The starting design was an antibody Fv that sat across the β-strands and neighbouring loops of its target, TATA-box-binding protein B.

Target sequence: MSTLADTIHIENVVASSDLGQELALDQLSTDLPGAEYNPEDFPGVVYRLQEPKSATLIFRSGKVVCTGAKSVDDVHEALGIVFGDIRELGIDVTSNPPIEVQNIVSSASLEQSLNLNAIAIGLGLEQIEYEPEQFPGLVYRLDDPDVVVLLFGSGKLVITGGQNPDEAEQALAHVQDRLTELGLLD

Starting design: VH: QVQLQQSGPRLVRPSQTLSLTCAISGDLNALLGSPWSWIRQSPSRGLEWLGRTLIAFEVYNDYAVSVKSRITVNPDTSRNQFTLQLNSVTPEDTALYYCARSDLVTQAFDIWGQGTLVTVSS VL: QSALTQPASVSGSPGQSITISCTGTSSDVKRYNDVSWYQQHPDKAPKVLLYEVSERPSGVSSRFSGSKSGNTASLTISGLQAEDQADYHCSSASVSSPVVFGGGTKLTVL

Backbone model:
């Protein structure tokens, strides 16, 4: 296992779920402290938690989206709290609503500066997009795992498109191996 | 790490439609779960929020009252970008236009595009 | 229709503290902890300094602090430095409502 795996940080997790019933959003927003609901501007209730810090969008259909969590465990904890708060109001939420992770954005580092021009040449044009006048990072699309890696000259990476936290580590390892094979990492 | 790149014409004639594009780099699903806005700035009016798009289960748009009859914001998930369409422009629409991301948790605009100065003139 | 009023300009000398006010004209400002502050240098996009009234993003100096009392939010810059000369904007924002910005304050460092 590479020591660079310790540089991986989950920056955001987006997940969805379904409470299994329609909701009276006017009453819900009145009963949930700090909840925001202005249907002329947004048709859902916005319910923010301080711990874990997150925001959950709650729709009349009973569907929910949670964002801002820093781990998959945190998104599960946040939605568990939201579901519990709704149950405390007497609303019959199913006991175990399925939670689907929609996206995980992670950061990582190779802990050294990168020559992005050399990397673009070494990896080949079919796998990368690098237009530095438009965007300073090199876009490297992977098939396995099915994610996108952004490489920056500082050695920092952004890994996005994953639905499984293991995919960031797999992507980092793949990039590290490819750049080492090309002689572009020390 | 998410970065925004704006594109579009810098000169538009009165009565025409102003169209701008904001391309998002650094996140394949960047449009999901975050509000994305257009904000303009002029010396006389300062910063003025025009509208936003938010994708959750459907596309949810909201617009400032001052432009609501003339504005459309469209997300394009296949290109990871979103657009501004402002119809029937007048010289009063001359401004520096920014795209920006806000955060549902903090409600702050934490990422801004580089800005596009659009002049509406004959 | 909310509006946020800021002073048009403030000034201070290096090392001093200054405060910029942001006053709402509706009760919605009193009920929301969603006030943010932005610093804008010439020819640059705004940069968030504070969110949720007083929270600092990573990388923002502790010389920038915020508070709210009633319908007025305040940005305080302590130990004023030449680099602090910029425009400062407040906002009240929520996905559940239209976004409102203050008129902006030009800070001059003497």

All the structures here were modelled, and each effect on binding reflects a computed assessment of the interface rather than a measurement. Residues are numbered sequentially along each chain, not by an antibody scheme.

The heavy chain supplied most of the interface. In CDR-H2, heavy Phe57 and Tyr60 both met target Phe59, with the tyrosine also covering target Phe42 and Pro43. CDR-H1 stretched from target Val14 to Val148, while in CDR-H3 heavy Leu104 rested on target Leu57 and Thr67. The light chain faced a more charged region, where light Glu52 formed a salt bridge with target Lys53 and light Asp34 lay near target Glu36.

## Design 1: heavy 28 and light 95

Heavy Leu28Thr/light Val95Leu ranked higher than the start. Heavy Thr28 kept the leucine's contact with target Val148 and also lay against target Thr160, where heavy Asp27 gave up its packing. Light Val95 had touched only target Val46, but the longer leucine reached target Phe42 too. Fuller coverage of that hydrophobic patch may have helped, though neither edit was tested alone. Both entered the working design.

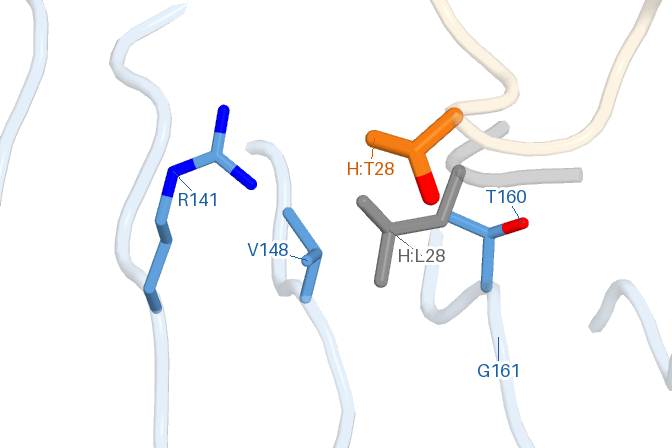
Heavy Leu28Thr, with the old side chain in gray, the new one in orange, and target Arg141, Val148, Thr160 and Gly161 in blue. Here and below, any dashes link polar atoms that lie close in one sampled model; the text counts only contacts that most of the models share.

## Design 2: heavy 52 and 104

Heavy Arg52Glu/Leu104Asp was far less likely to bind than the working design, by the model. Heavy Arg52 had grazed target Asp41, and heavy Leu104 had covered target Leu57 and Thr67. The variant could not be placed reliably, so its contacts were unknown. Plausibly, the glutamate repelled target Asp41, while the aspartate put a charge where it would have to shed water without a compensating partner.

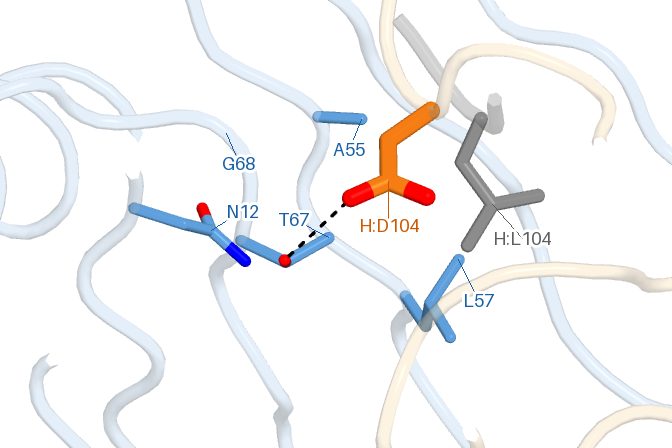
Heavy Leu104Asp beside target Ala55, Leu57 and Thr67.

## Design 3: heavy 32 and light 94

Predicted affinity decreased sharply with heavy Leu32Ser/light Ser94Gly. The leucine had lain against target Val14 and Gln102, and light Ser94 had hydrogen-bonded to target Glu36. No dependable pose emerged, but both edits trimmed side chains at the interface, so lost packing, a lost hydrogen bond or a looser CDR-L3 could each have contributed.

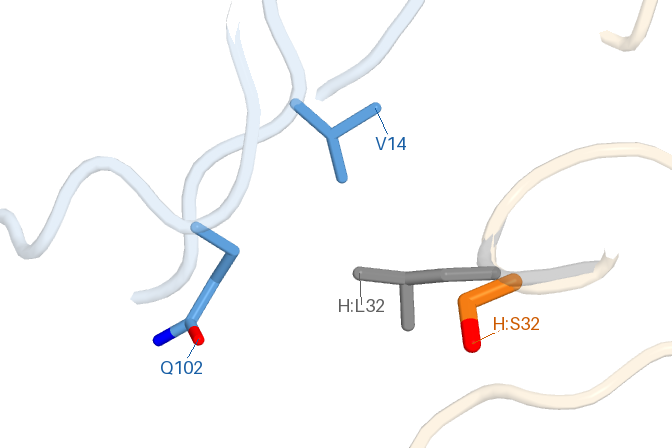
Heavy Leu32Ser, overlaid on the working design's pose, near target Val14 and Gln102.

## Design 4: light 96

Light Ser96Tyr was predicted to be severely damaging. The serine had brushed target Glu36, Tyr37, Asn38, Asp41 and Val46, and with tyrosine the model found no convincing arrangement. A small residue with neighbours all around may have little room to grow, and the aromatic ring probably crowded this target loop.

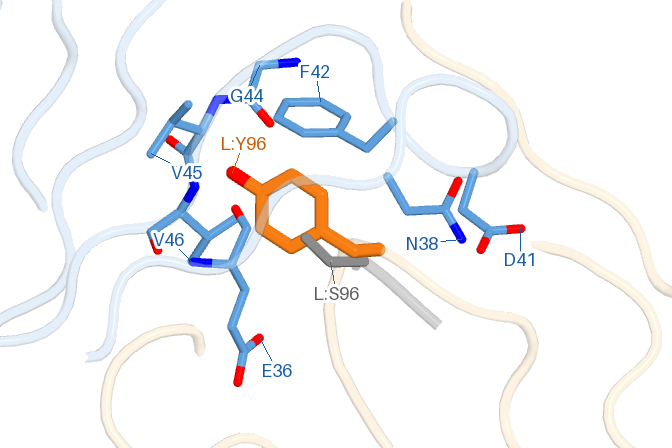
Light Ser96Tyr, superimposed on the earlier pose, among target Glu36, Asn38, Asp41, Phe42 and Val46.

## Design 5: heavy 32 and 105

Heavy Leu32Lys/Val105Lys ranked far lower than the working design. Heavy Val105 had nestled against target Lys53, Ser54, Ala55 and Gly68, with its backbone hydrogen-bonded to target Arg48. The new placement was uncertain. A lysine there may have been repelled by target Lys53, and one at heavy 32 seemed a poor substitute for leucine beside the nonpolar target Val14.

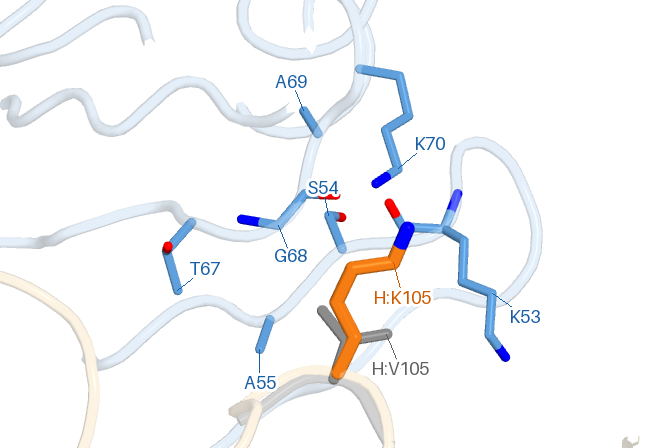
Heavy Val105Lys, laid over the earlier pose, with target Lys53, Ser54, Ala55 and Gly68.

## Design 6: heavy 28 and light 52

The pair heavy Thr28Tyr/light Glu52Tyr was expected to reduce affinity. The threonine had fitted against target Val148 and Thr160, and the glutamate had paired with target Lys53. Neutral tyrosine cannot preserve that salt bridge, and a ring may have been too bulky at heavy 28. With the edits made together and no trustworthy structure, the cause stayed open.

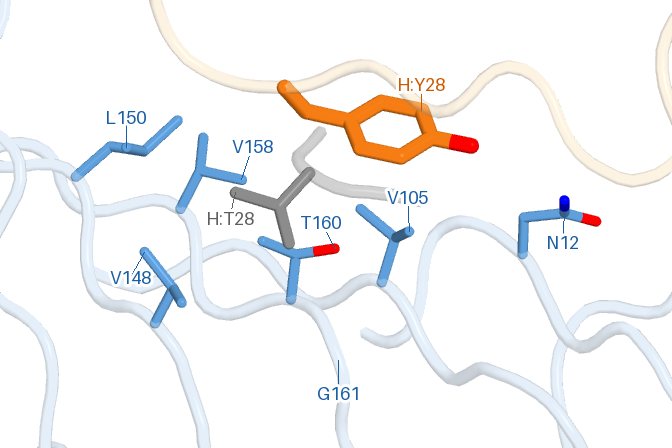
Heavy Thr28Tyr, overlaid on the earlier pose, near target Val105, Val148, Leu150 and Thr160.

## Design 7: heavy 60

With heavy Tyr60Met alone, predicted affinity decreased steeply. The tyrosine had sat among target Phe42, Pro43 and Phe59, whereas the methionine variant had no well-defined pose. Methionine is hydrophobic but flexible and lacks a flat face, which suggested that this cluster of target rings favored an aromatic partner.

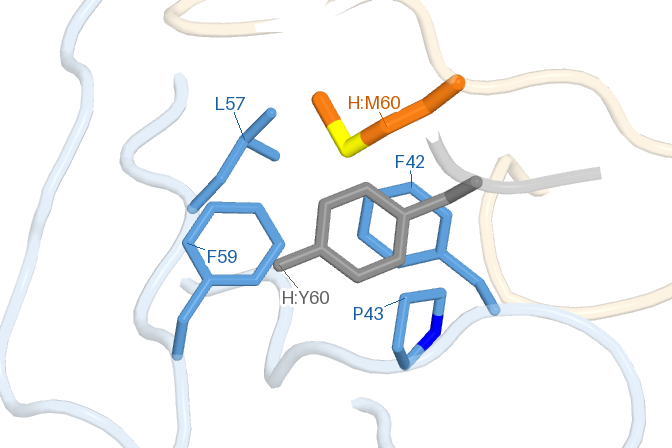
Heavy Tyr60Met with target Phe42, Pro43, Leu57 and Phe59.

## Design 8: heavy 104 and 107

By the model, heavy Leu104Phe/Gln107Glu was much less likely to bind. The leucine had contacted target Leu57 and Thr67, and the glutamine had leaned on target Arg48. A glutamate beside arginine looks attractive on paper, but any benefit failed to rescue this pair. Phenylalanine may have overfilled the leucine's space, although the variant's structure was too uncertain to tell.

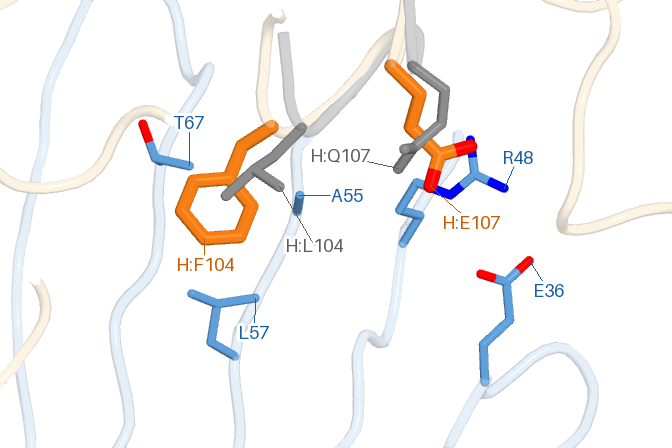
Heavy Leu104Phe/Gln107Glu, superimposed on the earlier pose, beside target Glu36, Arg48, Leu57 and Thr67.

## Design 9: heavy 105 and light 34

Heavy Val105Trp/light Asp34Glu was predicted to be highly damaging. The valine had fitted beside target Lys53 through Ala55, and the aspartate had formed a salt bridge with target Arg48. The replacements could not be positioned with confidence. Tryptophan was probably too large, and glutamate, despite keeping the charge, may have shifted it away from its partner.

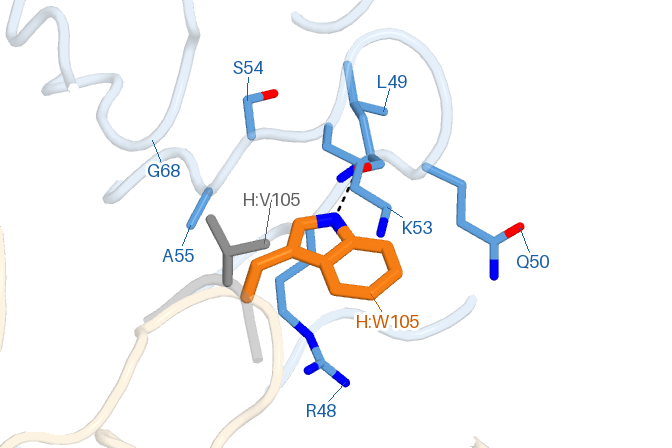
Heavy Val105Trp near target Arg48, Lys53, Ser54 and Ala55.

## Design 10: heavy 28 and light 97

Combining heavy Thr28Ile/light Ser97Val gave a design that ranked far lower. Heavy Thr28 had met target Val148 and Thr160, while light Ser97 had only skimmed target Asp41. Each edit exchanged a hydroxyl-bearing side chain for a larger nonpolar one beside a polar target residue. That may have mattered, but there was no reliable new pose, and the old contacts did not explain so large a drop.

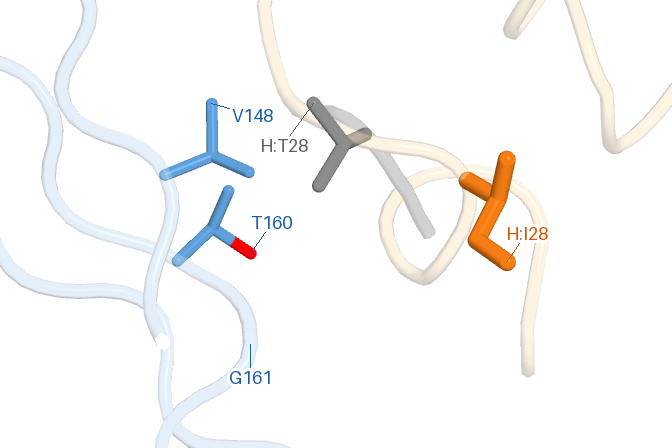
Heavy Thr28Ile beside target Val148, Thr160 and Gly161.

## Design 11: heavy 33

Heavy Gly33Tyr was expected to enhance affinity greatly over the working design, which was still design 1. Glycine, lacking a side chain, had scarcely reached target Thr67. Tyrosine extended to target Val14, Val65 and Gln102, apparently filling vacant space over the strands.

Nearby contacts shifted as well. Heavy Asp27 regained its packing against target Thr160 but lost its hydrogen bond to target Asn103, and heavy Thr28 and Asn29 ceased to pack against target Val148 and Asn103, respectively. The newly covered surface seemed to outweigh those losses, and this became the working design.

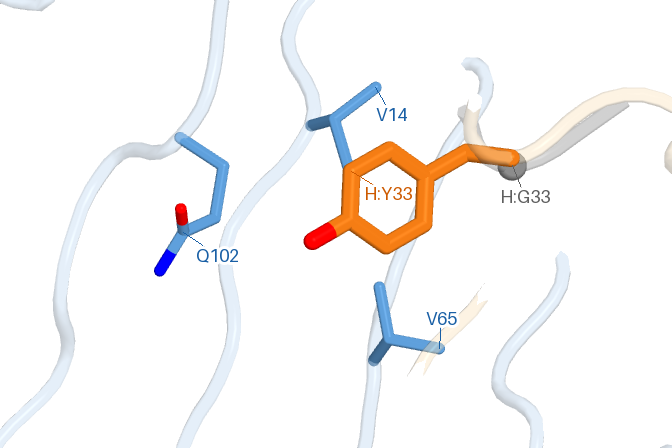
Heavy Gly33Tyr with target Val14, Val65 and Gln102.

## Design 12: light 95

Light Leu95Phe brought a large decrease in predicted affinity. In the working design, leucine had spanned target Phe42, Val46 and Leu57. Phenylalanine retained only target Phe42, and farther away heavy Asp27 lost a hydrogen bond to target Thr160. The larger residue thus reached less of the patch, probably because a rigid ring could not follow its contours as the branched leucine had.

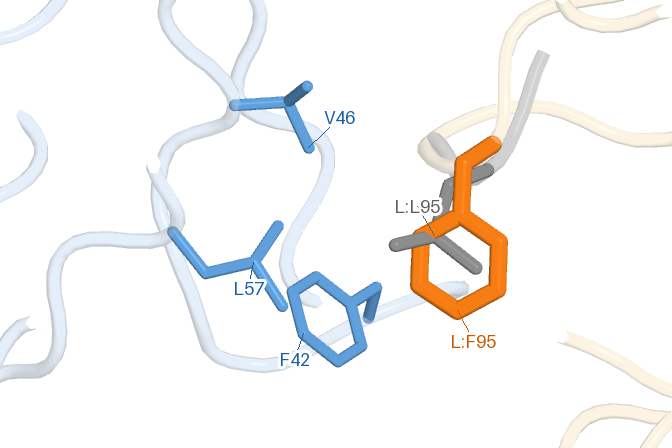
Light Leu95Phe beside target Phe42, Val46 and Leu57.

## Design 13: heavy 33 and 102

Heavy Tyr33Val/Ser102Leu was predicted to be advantageous relative to design 11. Valine kept the tyrosine's contacts with target Val14 and Val65 and traded target Gln102 for Thr67. Heavy Asp27 moved from target Thr160 to hydrogen-bond with target Asn103 and touch target Val105. Heavy Thr28 recovered target Val148, while light Pro98 lost its contact with target Asp41.

Neither serine nor leucine at heavy 102 touched the target consistently. The compact valine may have let CDR-H1 settle better, or the leucine may have supported CDR-H3 from within, so neither could take sole credit. Both were carried into the working design.

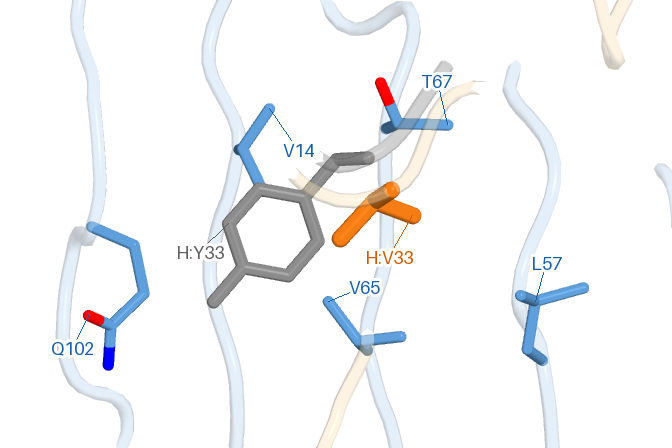
Heavy Tyr33Val among target Val14, Leu57, Val65, Thr67 and Gln102.

## Design 14: light 34

Light Asp34Thr ranked lower than design 13. The aspartate had been close to the like-charged target Glu36, but it had also held a salt bridge with target Arg48. Threonine made no lasting target contact, and the backbone hydrogen bond from heavy Val105 to that arginine disappeared too. Relieving the repulsion was apparently worth less than keeping the arginine engaged.

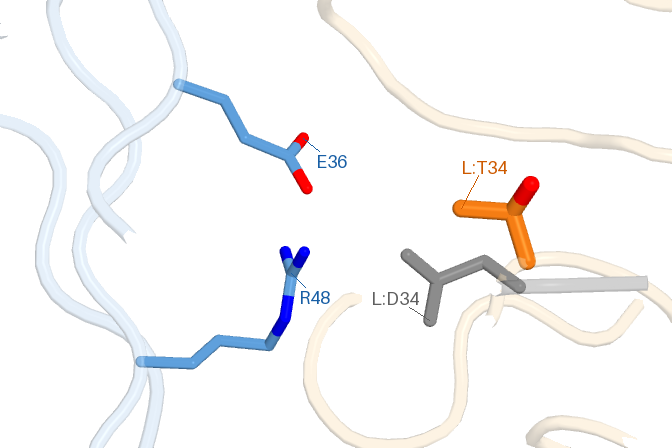
Light Asp34Thr with target Glu36 and Arg48.

## The final design and the target's preferences

Design 13 was the best overall, ranking far higher than the start with a confidently predicted interface. Relative to the start, it carried heavy Leu28Thr/Gly33Val/Ser102Leu and light Val95Leu.

Final design: VH: QVQLQQSGPRLVRPSQTLSLTCAISGDTNALLVSPWSWIRQSPSRGLEWLGRTLIAFEVYNDYAVSVKSRITVNPDTSRNQFTLQLNSVTPEDTALYYCARLDLVTQAFDIWGQGTLVTVSS VL: QSALTQPASVSGSPGQSITISCTGTSSDVKRYNDVSWYQQHPDKAPKVLLYEVSERPSGVSSRFSGSKSGNTASLTISGLQAEDQADYHCSSASLSSPVVFGGGTKLTVL

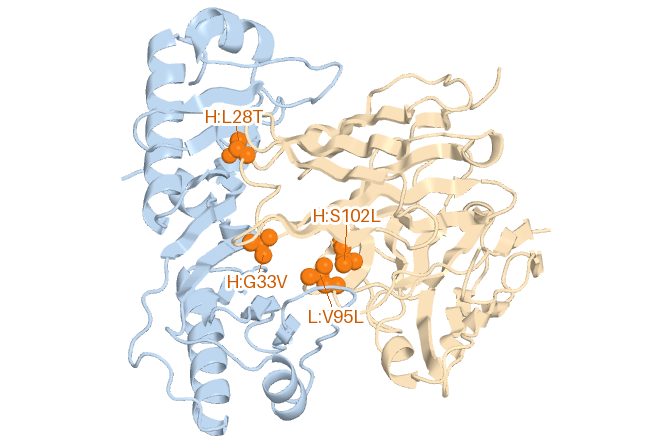
The whole final complex, with the target in pale blue, the binder in pale orange, and side chains that differ from the start as orange spheres.

The predictions favored closely fitted hydrophobic side chains over the target's strands. That meant an aromatic residue at heavy 60 against target Phe42, Pro43 and Phe59, leucine at light 95 across target Phe42, Val46 and Leu57, and valine or tyrosine rather than glycine at heavy 33 over target Val14 and Val65. Heavy Leu32, Leu104 and Val105 also appeared worth keeping, although they were changed only in paired edits. Heavy Phe57 made broad contact but was never varied.

Around that core, the favored design placed polar groups beside matching partners. Heavy Thr28 hydrogen-bonded to target Thr160, heavy Asp27 and Asn29 did so to target Asn103, and the acidic light Asp34 and Glu52 together engaged target Arg48 and Lys53. The predictions argued against bulky rings at light 95 and 96 and against removing the charge at light 34. Less directly, they discouraged charges at heavy 32, 104 and 105, and larger side chains where a compact one already fitted.